# Changing a nanobody against a Wzt C-terminal domain-containing protein

The target, a Wzt C-terminal domain-containing protein from Actinomycetota: MDGGRRYMAGDIVRAELVLEHAANLSRIFVAFSHERDPLTELYFEATHFPAEGNERTADGTRRSRVLLEAPVPPETVPGVYALDRVNVFSVGGKLSRLREGGLAGVSGASFEVVEEPAEPPTVAGLEFLA

The starting nanobody, numbered sequentially along its chain: EVQLVESGGGLVQAGDSLRLSCTASGRTDEIVAMAWFRQAPGKEREFVSVILLESGKTDYADSVRGRFSISADSAKNTVYLQMNSLKPEDTAVYYCAVRMKQVGRSVRKPSYYDHWGQGTQVTVSS

All structures and shifts in binding described here were computed, not measured.

1. The first candidate was Lys57→Arg in CDR2. The lysine formed salt bridges with target Glu41 and Asp84, hydrogen-bonded to the Pro38 backbone, touched Leu39 and sat near Arg85. The substitution was predicted to reduce affinity sharply. No reliable binding pose emerged, possibly because the bulkier arginine was hard to fit into this charged cluster.

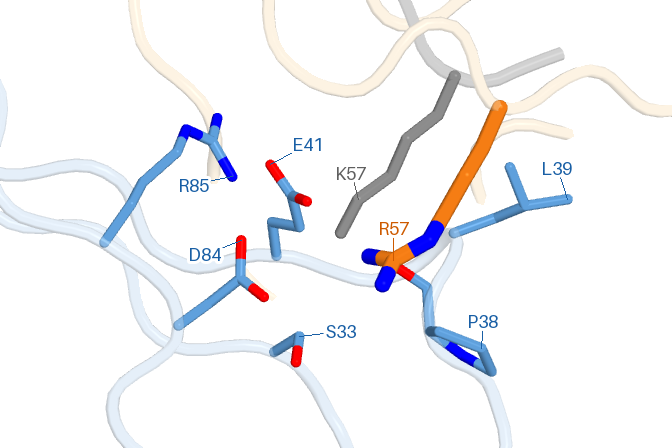
Lys57→Arg near target Glu41, Asp84 and Arg85, with the old side chain gray, the new one orange and target residues blue. Throughout, dashed lines are the polar contacts of just the one model drawn; the description keeps to bonds found in a majority of the models.

2. Glu54→Asp shortened a CDR2 side chain that paired with target Arg85 and Arg97, hydrogen-bonded to Asn87 and lay against Tyr43. In silico, affinity improved, and this became the working design. Aspartate gave up Tyr43 but kept the polar contacts, while binder Arg108 gained a salt bridge to target Asp37. The shorter acid may have held the same partners with less flexibility to lose.

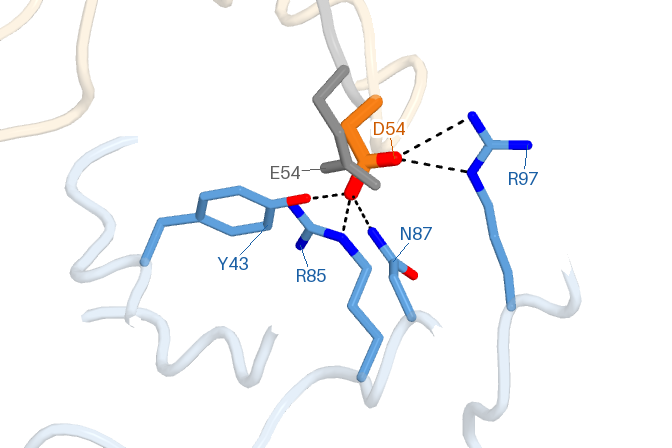
Glu54→Asp with target Tyr43, Arg85, Asn87 and Arg97.

3. Lys101→Arg/Arg105→Leu altered CDR3. Lys101 had no lasting contact, whereas Arg105 formed a salt bridge with target Glu75 and a hydrogen bond to the Pro74 backbone. This binder was expected to bind far less tightly. The complex could not be modelled with confidence. Losing the salt bridge was a plausible cause, although this candidate could not separate the two changes.

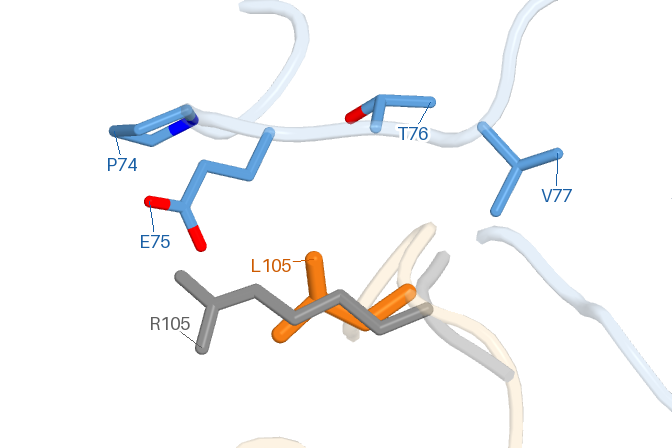
Arg105→Leu beside target Pro74, Glu75 and Val77.

4. Lys57→Arg was tried with Asp54 in place, the lysine still bridging target Glu41 and Asp84. The substitution was predicted to be about neutral and was not kept. Arginine preserved both bridges, traded the hydrogen bond to target Pro38 for packing, and lay near the like charges of Arg85 and Arg99. The binder's shorter residue 54 may have made arginine easier to accommodate.

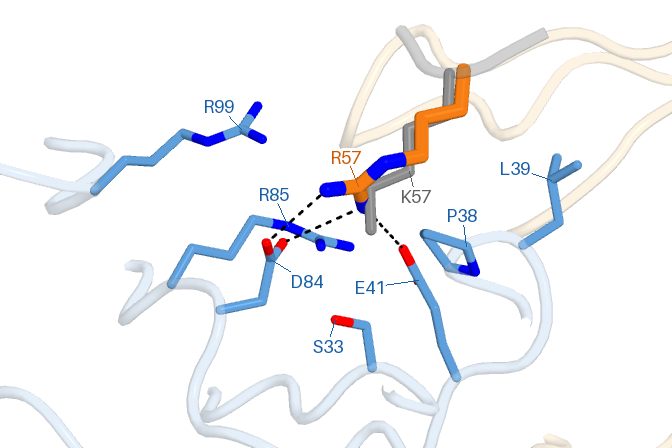
Lys57→Arg among target Pro38, Glu41, Asp84, Arg85 and Arg99.

5. Asp54→Leu replaced the acid that engaged target Arg85, Arg97 and Asn87. Computed affinity fell far below that of the working design, and no dependable pose was found. Leucine resembles aspartate in shape but cannot form its salt bridges or side-chain hydrogen bonds, which suggested that this site depended on the carboxylate.

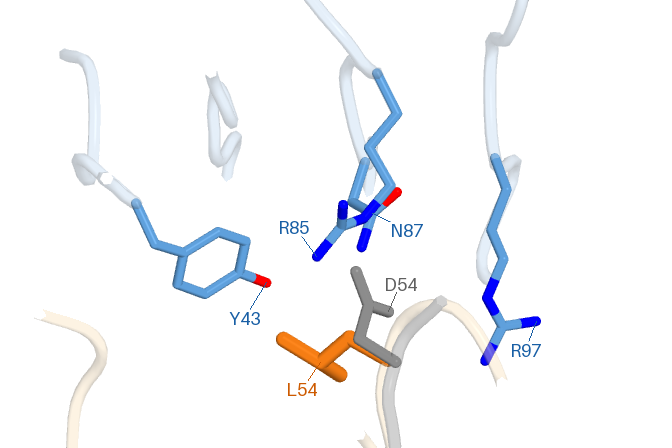
Asp54→Leu with target Arg85, Asn87 and Arg97.

6. Ile31→Asn changed a CDR1 residue that had no consistent contact with the target. The resulting binder was predicted to bind more tightly and was carried forward. Asn31 settled against target Tyr43, and binder Glu30 against target Phe89. A small polar residue may have let the loop approach these aromatic side chains.

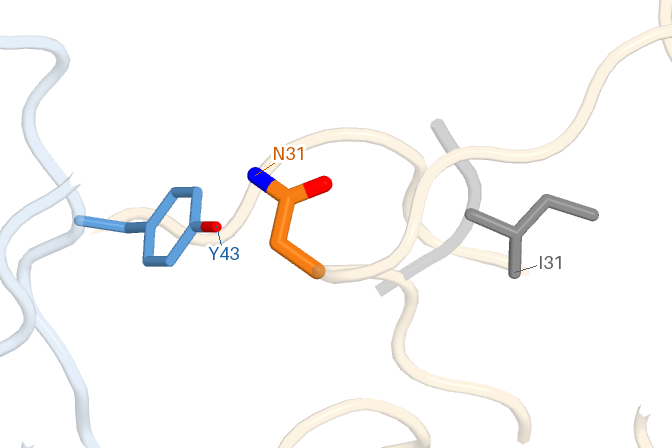
Ile31→Asn near target Tyr43, with the old binder overlaid on the new pose.

7. Leu52→Thr changed a CDR2 residue nestled against target Leu39 and Glu41. The substitution greatly reduced predicted affinity. Threonine reached only Leu39, and CDR1 lost its contacts with target Tyr43 and Phe89. The shorter, more polar side chain probably left this space underfilled.

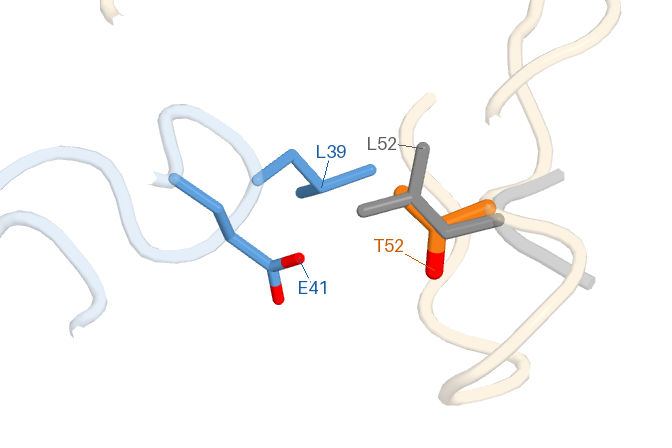
Leu52→Thr beside target Leu39 and Glu41.

8. Ser55→Leu enlarged a CDR2 residue that only grazed target Glu41, Arg85 and Arg99. In silico, affinity declined steeply. Leucine leaned on both arginines, but binder Leu52 lost target Glu41, and CDR1 lost target Tyr43 and Phe89. The added bulk seemed to gain local contact by disturbing the fit elsewhere.

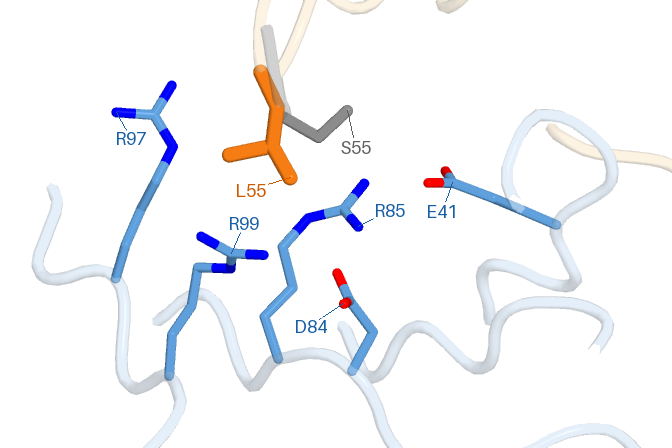
Ser55→Leu with target Glu41, Arg85 and Arg99.

9. Arg105→Leu, now on its own, replaced the CDR3 partner of target Glu75. This binder was expected to bind much less tightly. Leucine still touched Glu75 but could not pair with its charge, and the CDR1 contacts disappeared. Packing alone apparently could not stand in for the salt bridge.

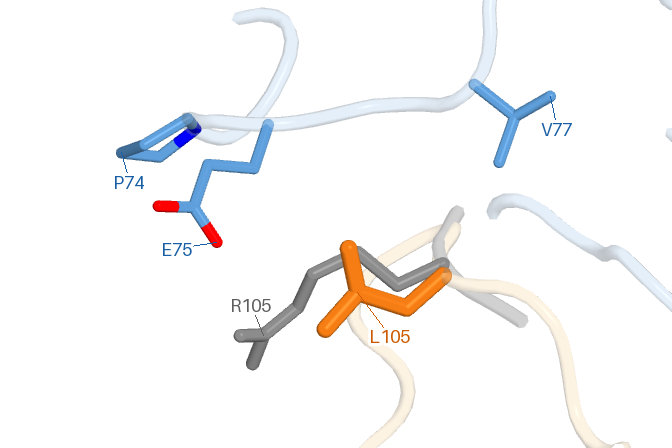
Arg105→Leu near target Pro74, Glu75 and Val77.

10. Val103→Leu lengthened a CDR3 residue that brushed target Glu41 and Leu42. The substitution left predicted affinity about the same, so valine stayed. Leucine reached target Pro73, but this extra nonpolar contact seemed to add little.

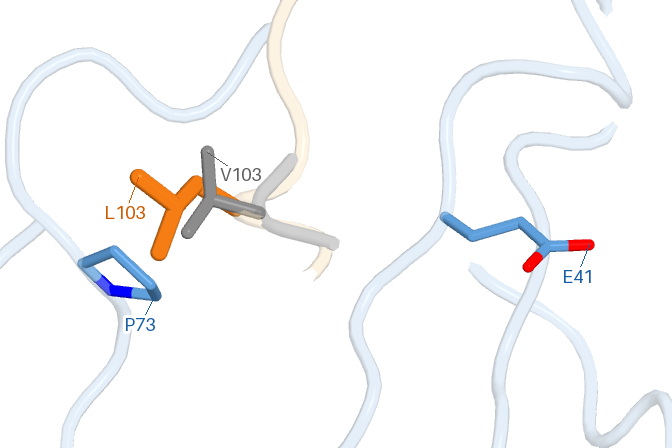
Val103→Leu with target Glu41 and Pro73.

11. Lys57→Arg/Ser106→Asn changed both the lysine bridging target Glu41 and Asp84 and a CDR3 serine that skimmed target Thr40 and Val77. Computed affinity improved, and both changes joined the working design. Arg57 kept the bridges and rested against target Pro38 and Leu39, while Asn106 only grazed target Val77. The contacts did not clearly explain the gain, and neither change was tested alone in this background.

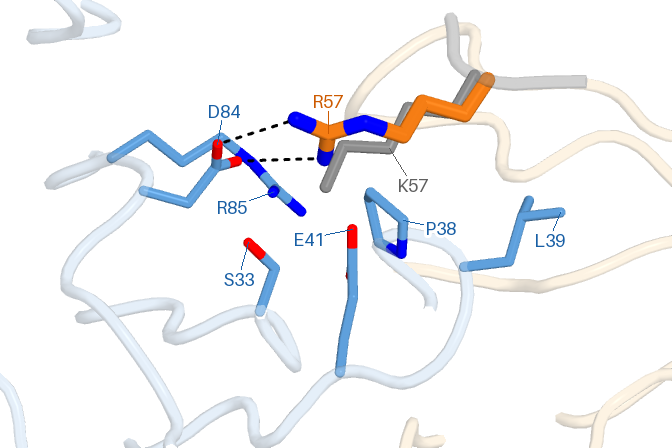
Lys57→Arg among target Pro38, Leu39, Glu41 and Asp84.

12. Ser55→Asp put a negative charge where serine lightly touched target Glu41, Arg85 and Arg99. This binder was predicted to bind far less tightly, and it had no convincing pose. Despite the nearby arginines, aspartate may have been repelled by Glu41 or, like leucine, been too large.

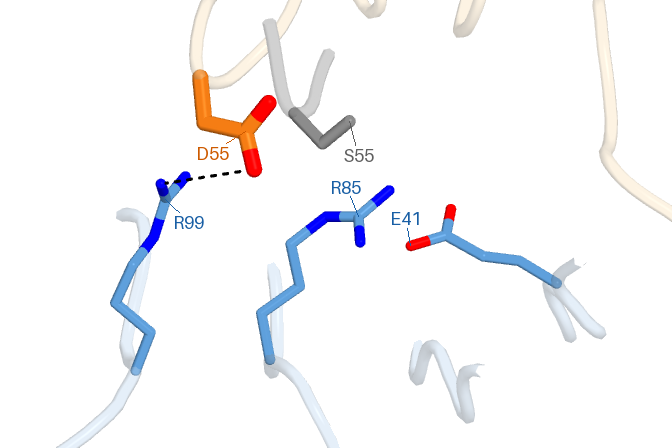
Ser55→Asp with target Glu41, Arg85 and Arg99.

13. Arg105→Leu was applied to the updated working design, where the arginine still paired with target Glu75. The substitution cut predicted affinity sharply. Leucine stayed against Glu75 without the salt bridge, and binder Asn31 lost target Tyr43 along with a hydrogen bond it had by then formed to Glu41. The positive charge appeared to matter in this background too.

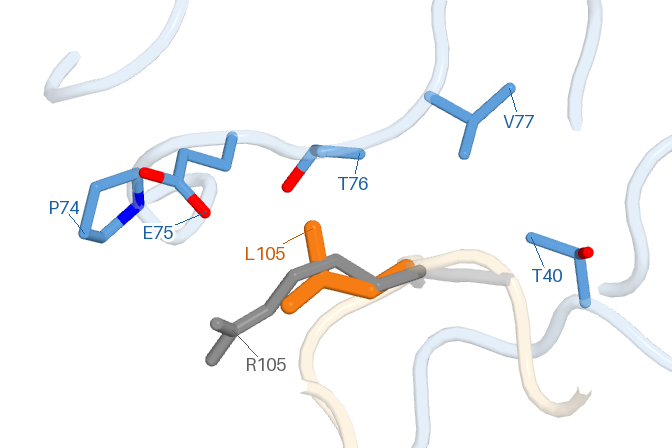
Arg105→Leu near target Thr40, Glu75 and Val77.

14. Arg57→Lys/Val103→Ser restored the original partner of target Glu41 and Asp84 and replaced a valine now resting on target Pro73. In silico, affinity declined relative to the working design. Lysine kept both bridges, but serine made only glancing contacts, and binder Asn31 and Gly104 lost hydrogen bonds to target Glu41. Either change, or both, could have been responsible.

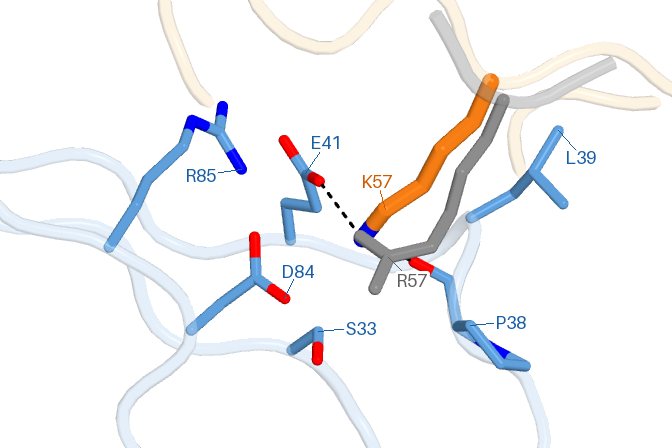
Arg57→Lys among target Pro38, Glu41, Asp84 and Arg85.

15. Val103→Ile added a carbon to the side chain touching target Pro73. This binder was expected to bind about as tightly as the working design and was not adopted. Isoleucine kept that contact, and binder Arg105 gained a hydrogen bond to the target's Pro74 backbone. The position seemed to accept valine, leucine and isoleucine about equally.

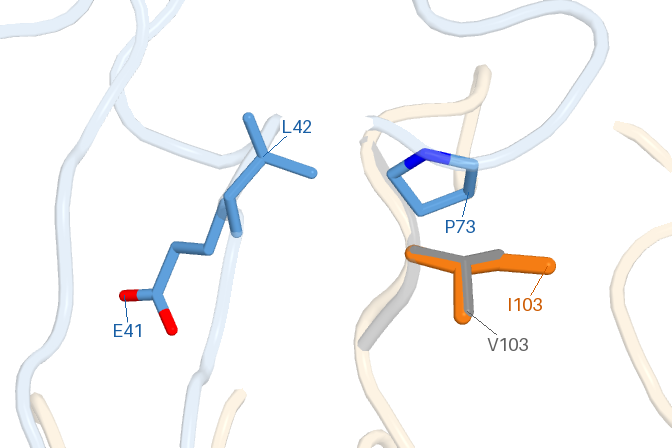
Val103→Ile with target Glu41, Leu42 and Pro73.

16. Ser55→Ile put a branched side chain where serine skirted target Glu41, Arg85 and Arg99. The substitution strongly reduced modelled affinity. Isoleucine pressed against Arg85, binder Arg57 ended up near the like charge of target Arg99, and binder Asn31 lost its contacts. Together with leucine and aspartate, this suggested little room for anything larger than serine.

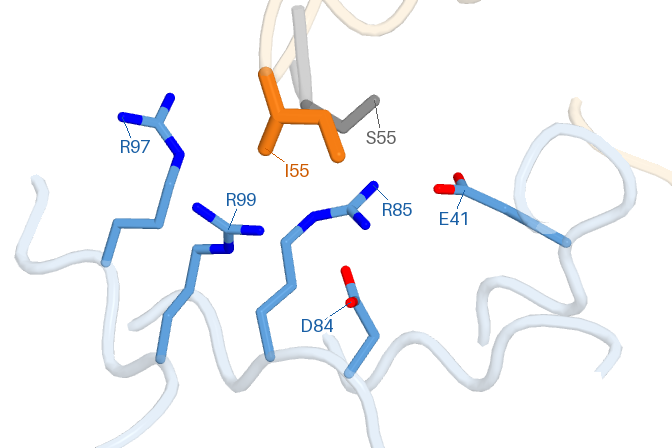
Ser55→Ile near target Glu41, Arg85 and Arg99.

17. Arg57→Phe swapped in an aromatic ring for the residue that bridged target Glu41 and Asp84 and lay against Pro38 and Leu39. Computed affinity dropped far below that of the working design. No trustworthy pose emerged, probably because an uncharged ring could not satisfy the two acids.

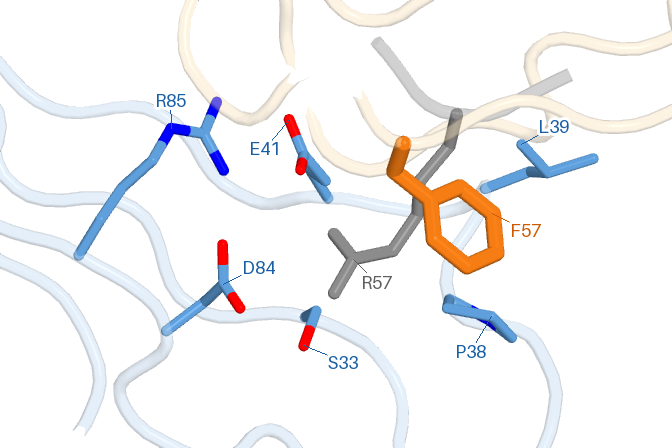
Arg57→Phe among target Pro38, Leu39, Glu41 and Asp84.

18. Asn31→Val replaced the CDR1 residue that hydrogen-bonded to target Glu41 and touched Tyr43. This binder was predicted to bind much less tightly. Like the original isoleucine, valine made no lasting contact, suggesting that a polar amide suited this spot better than a branched hydrocarbon.

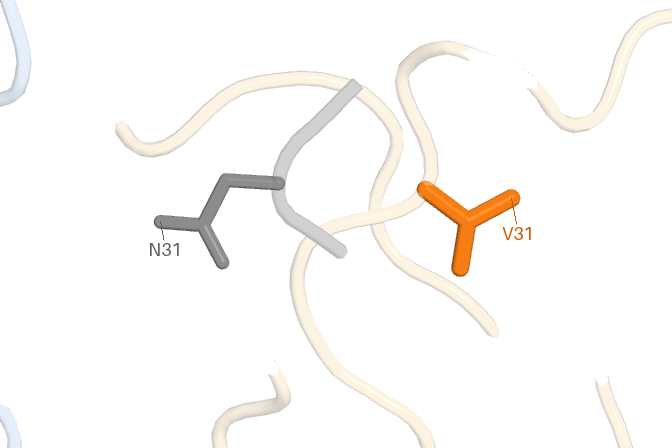
Asn31→Val, with the old binder overlaid on the new pose and no target residue close enough to draw.

The best design overall carried Ile31→Asn/Glu54→Asp/Lys57→Arg/Ser106→Asn. Its interface was modelled with confidence, and its predicted binding was far better than that of the starting nanobody.

Its sequence: EVQLVESGGGLVQAGDSLRLSCTASGRTDENVAMAWFRQAPGKEREFVSVILLDSGRTDYADSVRGRFSISADSAKNTVYLQMNSLKPEDTAVYYCAVRMKQVGRNVRKPSYYDHWGQGTQVTVSS

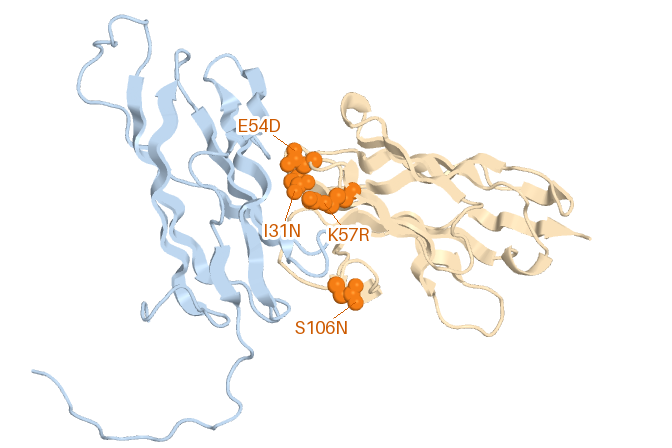
The final complex, with the target pale blue, the binder pale orange and the changed side chains as orange spheres.

Against this target, the predictions favored matched charges at three binder positions. Position 54 called for an acid, preferably aspartate, facing target Arg85 and Arg97. Position 105 called for arginine beside target Glu75. Position 57 called for a base bridging target Glu41 and Asp84, with the merit of arginine over lysine depending on the rest of the binder: it came out ahead only in the design that also carried Asn31, Asp54 and Asn106.

Around those charges, the predictions favored Asn31 against target Glu41 and Tyr43, Leu52 against target Leu39 and Glu41, and a small serine at 55, while any of the three aliphatic residues tried at 103 served against target Pro73. Binder Asp59, Gln102, Gly104 and Val107 also lined the interface but were never varied. The changes to avoid were removing the charge at 54, 57 or 105, shortening Leu52 to threonine, enlarging Ser55, and placing a branched hydrophobic residue at 31.